# Fitting a minibinder to a Streptomyces arabinose-binding domain

The surface this binder covers runs from a short helix, across several strands, to loops that display phenylalanine and proline side chains. It belongs to an alpha-L-arabinofuranosidase B arabinose-binding domain-containing protein from Streptomyces.

Target sequence: MSGASSFPQDVISPRGLQCDRRREDMTRIQTFNMDQKFFVRHHNFEGEINELDFPGPIGDFDWLVHFLRVDQGSRLLAFEAKHPSGFFLRHKNFRIVLEPPDGTELFKQDHAFREVAPLAGDPRDGWHSYQAFQDKFKTRFLAHENLHLFLRDKSESGIAAGDASFRLIET

Starting minibinder, 84 residues: MDDLFDYEEVFPYLGAKLRLDDNGGILAVIDKNGKFKNIFEVELDENGDPIFATAKEIDESDLTEEQIEKLKEIYKEKVEEIKQ

Folding the sequences together gives this model.
Amino acid sequence: MSGASSFPQDVISPRGLQCDRRREDMTRIQTFNMDQKFFVRHHNFEGEINELDFPGPIGDFDWLVHFLRVDQGSRLLAFEAKHPSGFFLRHKNFRIVLEPPDGTELFKQDHAFREVAPLAGDPRDGWHSYQAFQDKFKTRFLAHENLHLFLRDKSESGIAAGDASFRLIET
Amino acid sequence: MDDLFDYEEVFPYLGAKLRLDDNGGILAVIDKNGKFKNIFEVELDENGDPIFATAKEIDESDLTEEQIEKLKEIYKEKVEEIKQ
Repeated sequence: MSGASSFPQDVISPRGLQCDRRREDMTRIQTFNMDQKFFVRHHNFEGEINELDFPGPIGDFDWLVHFLRVDQGSRLLAFEAKHPSGFFLRHKNFRIVLEPPDGTELFKQDHAFREVAPLAGDPRDGWHSYQAFQDKFKTRFLAHENLHLFLRDKSESGIAAGDASFRLIET
Repeated sequence: MDDLFDYEEVFPYLGAKLRLDDNGGILAVIDKNGKFKNIFEVELDENGDPIFATAKEIDESDLTEEQIEKLKEIYKEKVEEIKQ
């Protein structure tokens, strides 16, 4: 028990060395507007945007992006938090929250977002918008308002196209 | 179109809730191999739903053997419900 020093590299868990994933696959979700300085994070299990130097764990800005399938010609995606793992962004009463799967069809539908042409920005620069999967919500998109994330209808007055445009940045 | 997703293809994890008393419980996220990914102590509202703002992450070592067995049983019940 006498490892008297720090263990920068002396003890390596075999599990950590055999992980077939994850450290290299984290993604940050950048906003189009707000000088492109804001990124999607979770806070108190809700979706927010902040600058990366916002106080709190930097890992709250890290997402594992799941490709579910191609749907209507677009990628259907889900967004799992790095921490806590197993929690996904989903819409609930038009708010974006972070929840684990509960085995219901409703959750399956609510956590799936269609990556479509951006309401603002050039897709060749990586900008996209994220539409709700459900047909009844086909005009609703992931969008920020007052630093919180919502599922906003693009026809609402007061929504700006830039509020609903994001870019995935692999880290 | 068939069912939108198979849970095993889309969700490698499921959340299991275990109530401990009138106000509190454990929320555990369990992967398809039965391994715990995340465990939270959490307050529950009157309907038994987690009040996520109260969640505090804990380790598997903080659970009793009885709690672990109960959470795995809840997970298995959810898997059986999905297979219907």

The binder's N-terminal loop lies against target L68, R69 and K108, while its strands and a later loop cover target F45, P84, F87 and P100. Every structure and change in binding described here is computed from predicted interfaces, and none is measured. Each variant is made from, and compared with, the best design so far, called the baseline.

## The binder's loops and strands

Does the N-terminal loop tolerate F5L? The variant ranks about the same, and the baseline stays. Leucine keeps the packing against target R69, L76 and K108, trades L68 and A112 for F133, and adds a backbone hydrogen bond to target E105. Binder F11 loses target H111, so gains and losses may cancel.

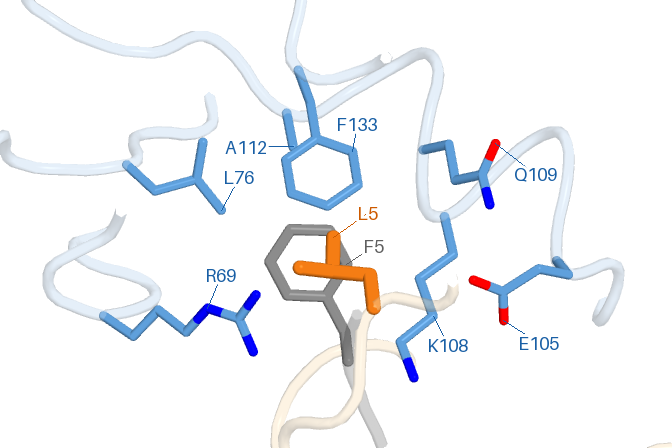
F5L, with the old side chain in gray overlaid on the new pose, the new one in orange, and target residues including R69, L76 and K108 in blue. The close-ups each come from a single predicted structure, whose polar contacts are dashed; the text follows the consensus of the predictions, so the two can differ.

What does a hydroxyl do in the later loop, with F52Y? The modelled interface improves, and Y52 joins the baseline. Phenylalanine touches target F45, F87, E99 and P100, whereas tyrosine keeps only F45 and E99. A polar ring tip may suit the neighboring glutamate, but the contacts alone do not explain the gain.

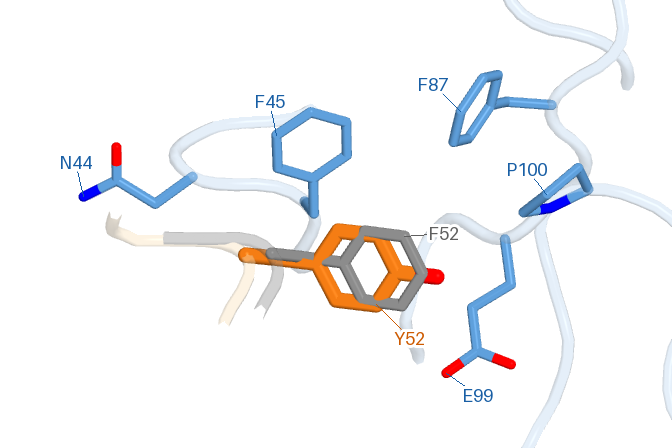
F52Y beside target F45, F87, E99 and P100.

How does N38L fare in the third strand? It ranks far worse and is dropped. Binder N38 rests against target P84 and hydrogen-bonds to both the backbone and side chain of target S85. Leucine is similar in size but its side chain cannot make those bonds, which may be why the variant cannot be placed reliably on the target.

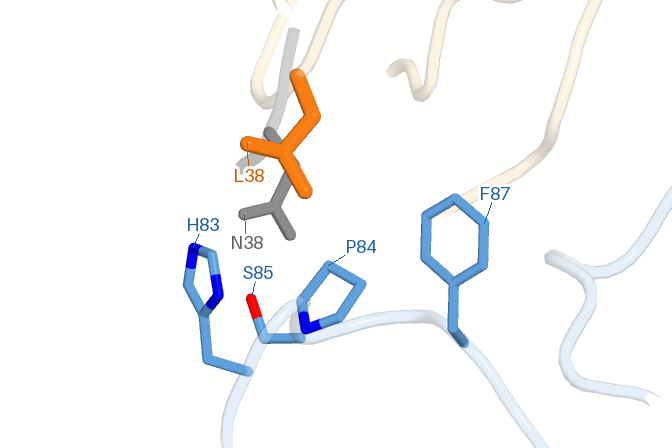
N38L with target H83, P84, S85 and F87.

Is L27F, a larger side chain in the second strand, an advantage? The variant is predicted to bind worse, so L27 stays. Leucine lies against target F87 and P100, while phenylalanine makes no lasting contact. The rigid ring probably cannot settle where the branched chain does.

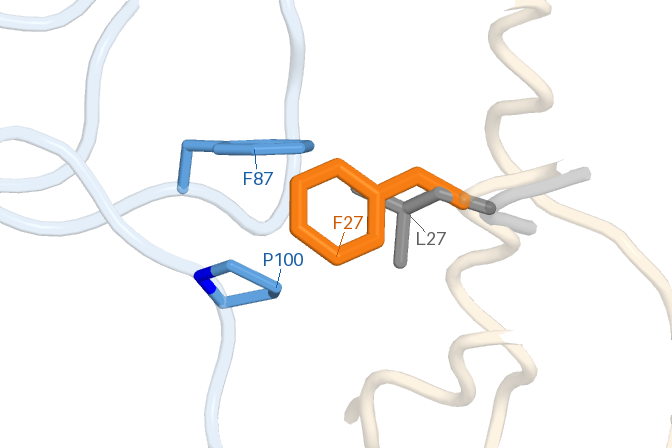
L27F near target F87 and P100.

What happens when N38D and F40K put charges on the third strand? The modelled interface deteriorates sharply, and both are discarded. In the baseline, binder N38 bonds to target S85 and binder F40 sits against target F45, P84 and F87; the variant has no dependable binding position. Burying charges on this largely nonpolar patch is probably costly, though neither mutation is tested alone.

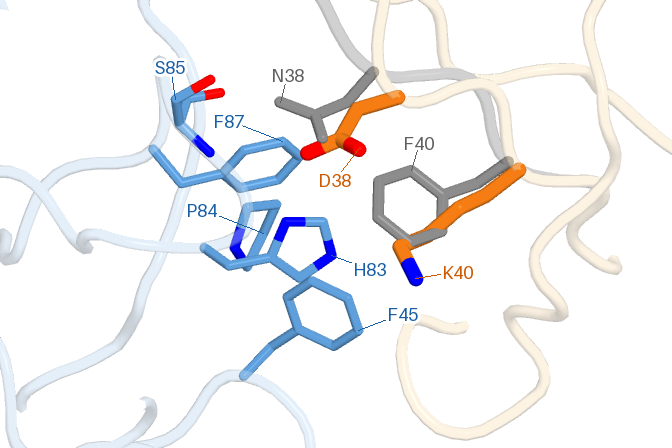
N38D and F40K laid onto the earlier design's pose, near target F45, P84, S85 and F87.

## Along the N-terminal loop

Does exchanging a charge for a hydrophobic side chain, as in E9L, matter? The ranking hardly moves, and the baseline is kept. Neither residue holds a contact with the target. The binder shifts, separating its D3 from the like charge of target E105 but costing its Y7 the packing against target G103 and K108.

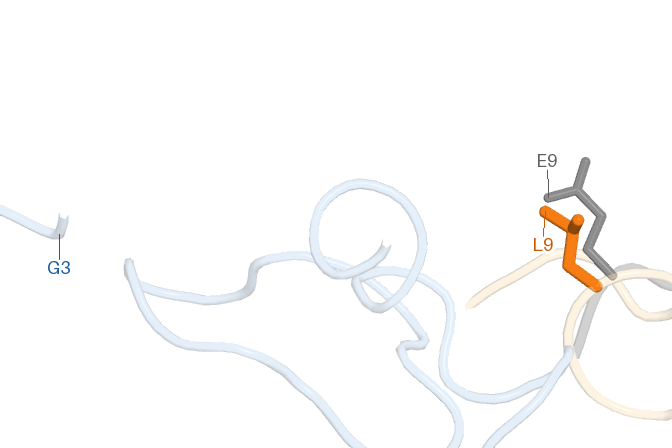
E9L with target G3.

What about the loop mutations E8M and K32F together? They are level with the baseline by the score and are not kept. Neither position engages the target steadily, before or after. A shift again moves binder D3 away from target E105, with no evident benefit.

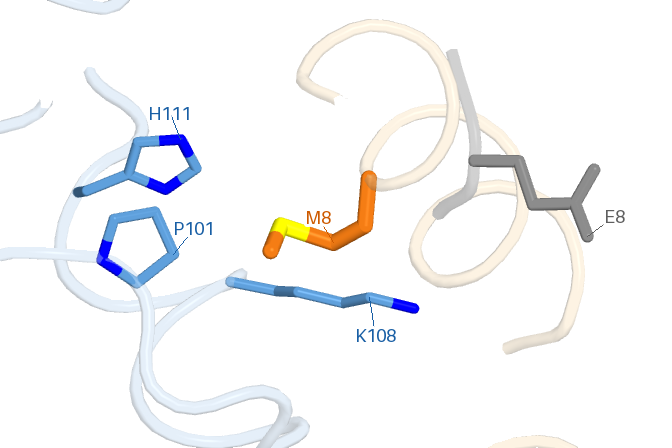
E8M, with the old binder laid onto the new pose, near target P101, K108 and H111.

How does the loop respond when P12M removes a proline's backbone constraint? Predicted binding is about the same, so P12 remains. Neither side chain has a stable partner on the target. As the binder shifts, its L4 trades target F133 for F67, its Y13 gains target P101, and its Y7 loses packing on target G103, apparently an even exchange.

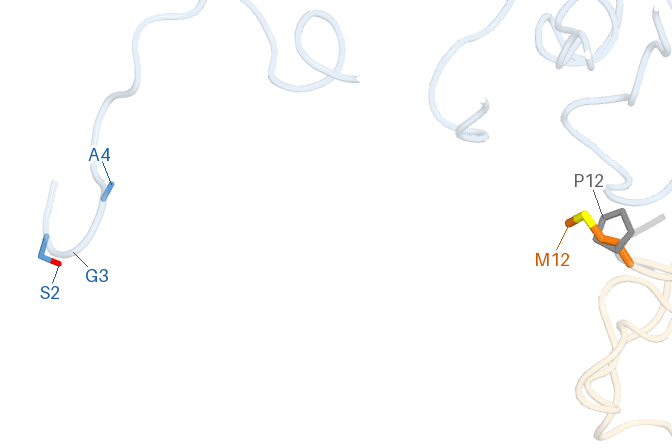
P12M near target S2, G3 and A4.

Can a small amide replace a ring, as in Y7N? The variant ranks about equally and is not adopted. Binder Y7 hydrogen-bonds to the backbone of target G103 and leans on G103 and K108, none of which asparagine maintains. In the shifted complex, binder F11 reaches target G103 and binder D3 leaves target E105, which may compensate.

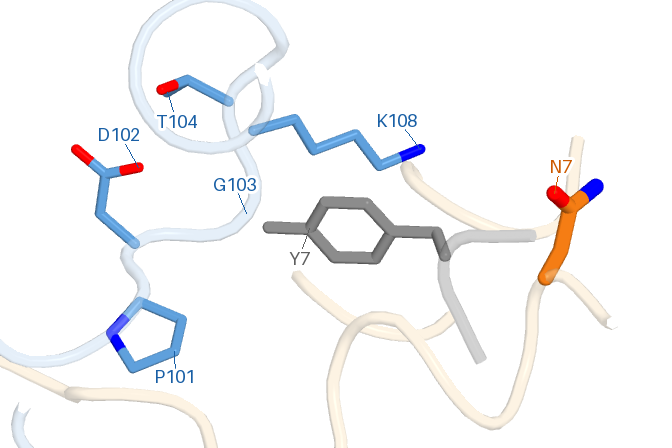
Y7N beside target G103, T104 and K108.

What comes of F11Y in the same loop? It is superior by the score and is carried forward. Phenylalanine touches target P101, F107 and H111; tyrosine gives up F107, adds target H66 and F88, and hydrogen-bonds to H111. Pairing the hydroxyl with a histidine while retaining aromatic packing plausibly outweighs binder V10 losing target L68.

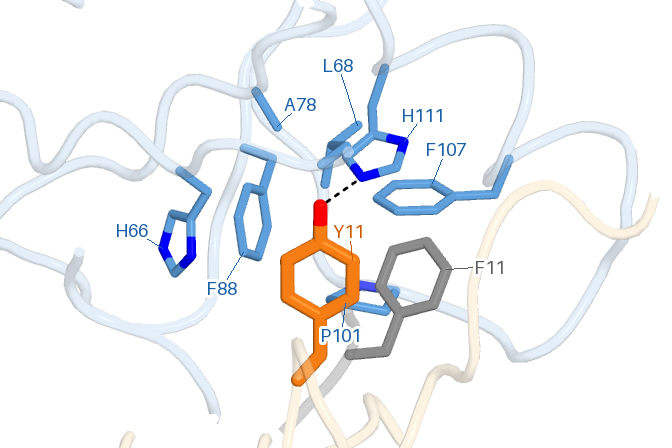
F11Y among target H66, F88, P101 and H111.

## The binder's helix, loops and strands

How do D6V in the N-terminal loop and K78N in the helix perform together? The variant ranks worse, and the baseline stands. Position 6 has no regular target contact in either form. Binder K78 hydrogen-bonds to the backbone of target D102, which the shorter asparagine only grazes, and binder Y11 also loses target P101. Lost reach is a reasonable explanation, but D6V may contribute.

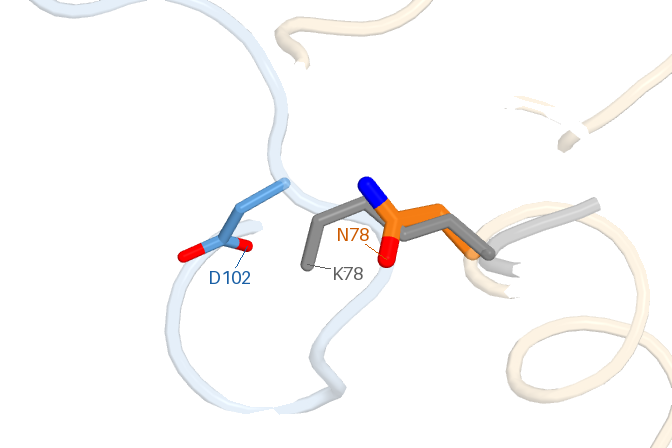
K78N beside target D102.

What if the loop aromatics change through Y7F and Y52W? The modelled interface is about as good as before, and both tyrosines stay. Binder F7 still meets target P101 and K108 but loses G103 and the bond to the T104 backbone. Binder W52 keeps target F45 and exchanges E99 for F87 and P100. That nonpolar packing may offset the losses, which include the bond from binder N38 to the target S85 side chain.

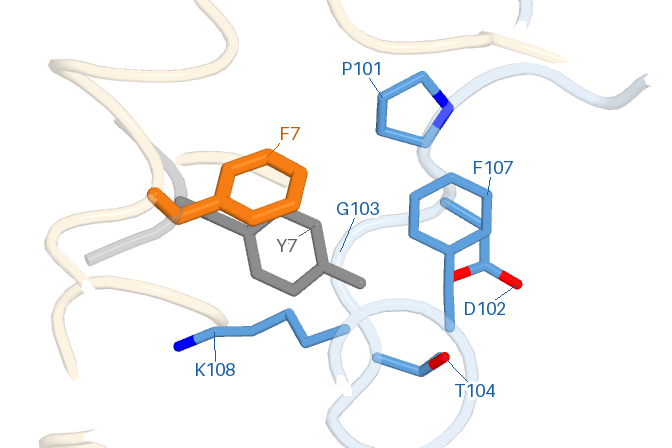
Y7F near target P101, G103, T104 and K108.

Does removing acidic groups with D2S and E8L change anything? This variant is predicted to bind better and becomes the baseline. Binder D2 has no steady partner, whereas serine hydrogen-bonds to target E105 and touches Q109. A neutral hydroxyl should approach glutamate more easily than aspartate can. Position 8 stays out of contact and binder Y13 loses a bond to target E80, so serine is the likelier contributor, although the pair cannot be separated.

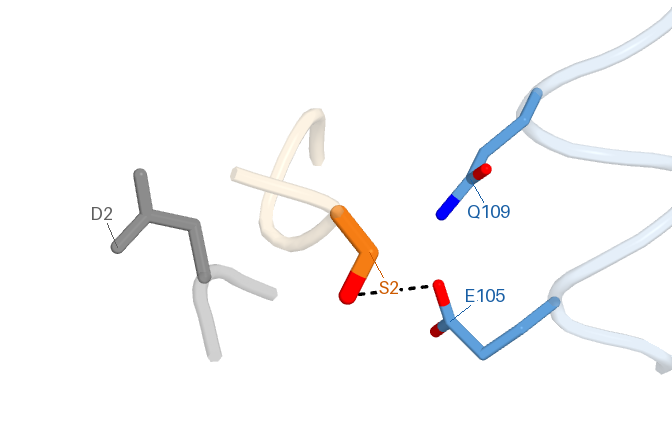
D2S, with the old binder laid onto the new pose, beside target E105 and Q109.

Where do L4I in the loop and K37H in the third strand leave the design? It is inferior by the score, so neither is retained. Isoleucine keeps leucine's contacts with target L76, K108 and F133 and adds R69. Histidine only brushes target S85, where lysine packs, and binder S2 loses its bond to target E105. Either mutation could be responsible.

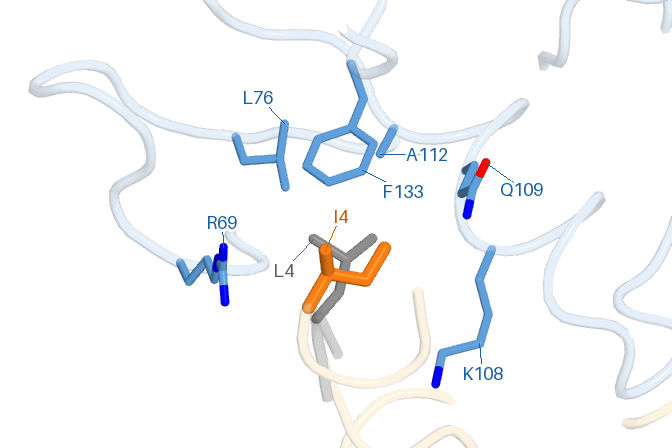
L4I among target R69, L76, K108 and F133.

What do Y13F and K17V do in the first strand? The variant ranks better, and both enter the baseline. Phenylalanine meets target G86, F88 and P101 just as tyrosine does, while position 17 makes no sustained contact. Elsewhere, binder Y7 gains packing on target T104 and binder Y52 on target P100. The hydroxyl at 13, no longer bonded to target E80, may be dispensable, and valine generally suits strands, but neither effect is isolated.

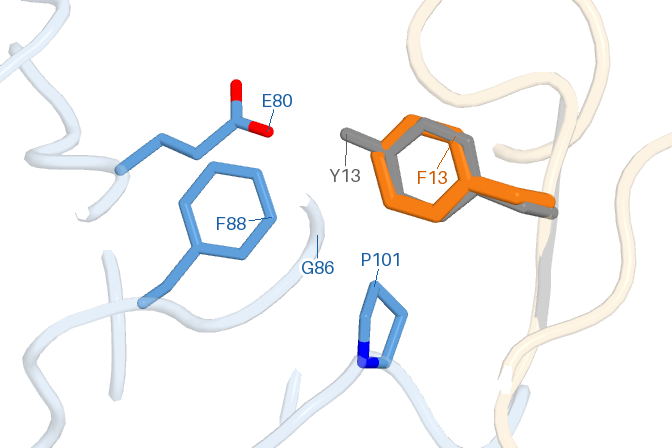
Y13F with target E80, G86, F88 and P101.

How does the helix take K78P? The modelled interface deteriorates, and lysine stays. The bond to the target D102 backbone disappears, binder I82 loses target G103, and binder Y7 loses its bond to G103 and its packing on target T104. Proline may distort the helix, but the asparagine variant also gives up the D102 bond and ranks worse, suggesting that lysine's reach matters.

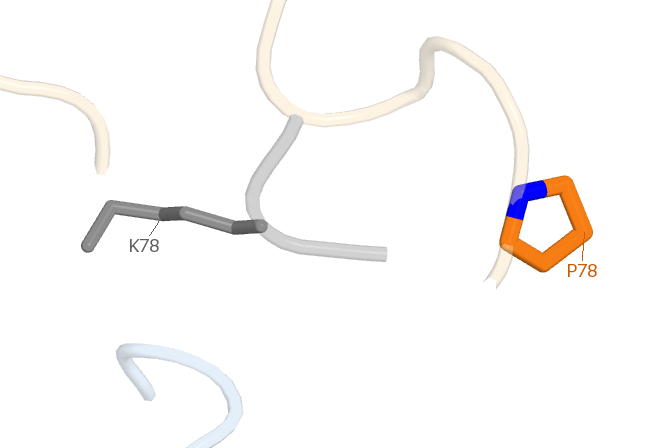
K78P, with the old binder laid onto the new pose and no target residue close enough to draw.

## The third strand against the target's loops

What does a hydroxyl bring in F40Y? The variant is predicted to bind far worse and is set aside. Tyrosine keeps target F45 and F87 but loses P84, the binder shifts, and its Y7 loses packing on target T104. The site may lack room or a partner for the hydroxyl, though these modest contact changes do not fully explain so large a drop.

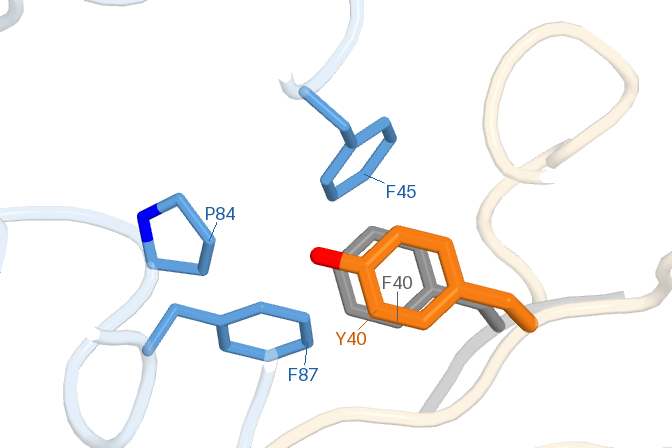
F40Y against target F45, P84 and F87.

And what does F40N do at the same position? It ranks far worse, leaving F40 in place. Where phenylalanine nestles against target F45, P84 and F87, asparagine yields no trustworthy arrangement of the complex. Together with the tyrosine and lysine variants, this suggests a site that needs a closely fitting nonpolar side chain.

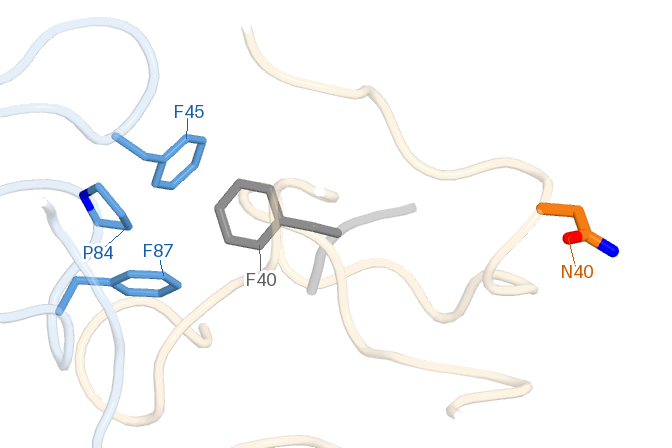
F40N laid onto the earlier design's pose, beside target F45, P84 and F87.

## The whole interface

The best design carries D2S, E8L, F11Y, Y13F, K17V and F52Y. It ranks far better than the start, and its interface is predicted with confidence.

Final sequence: MSDLFDYLEVYPFLGAVLRLDDNGGILAVIDKNGKFKNIFEVELDENGDPIYATAKEIDESDLTEEQIEKLKEIYKEKVEEIKQ

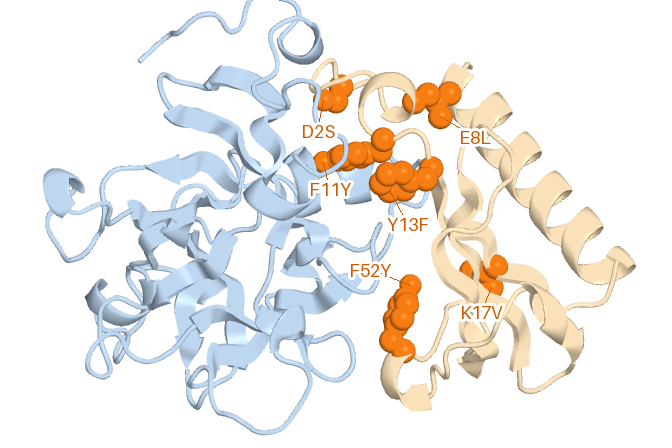
The final complex, with the target in pale blue, the binder in pale orange and the side chains that differ from the start as orange spheres.

The predictions most strongly favor preserving the binder's third strand, with phenylalanine at 40 against target F45, P84 and F87, and asparagine at 38 bonded to the target S85 backbone. They prefer leucine to phenylalanine at binder position 27, and a long hydrogen-bond donor, lysine, at 78 to reach target D102. Binder G15 pairs backbone to backbone with target P101 in both the starting and final designs, although it is never mutated.

Hydroxyls are favored where a polar partner lies close: binder Y11 by target H111, binder Y52 by target E99 and, less certainly, binder S2 by target E105. Phenylalanine serves at binder position 13, and hydrophobic residues at 4 and 5 cover the patch around target L76 and K108. Binder positions 5 and 7 tolerate the substitutions tried.

The predictions argue against polar or charged groups at binder position 40, a nonpolar replacement at 38, and proline at 78. Hydrophobic mutations confined to loop positions that do not touch the target bring no predicted gain.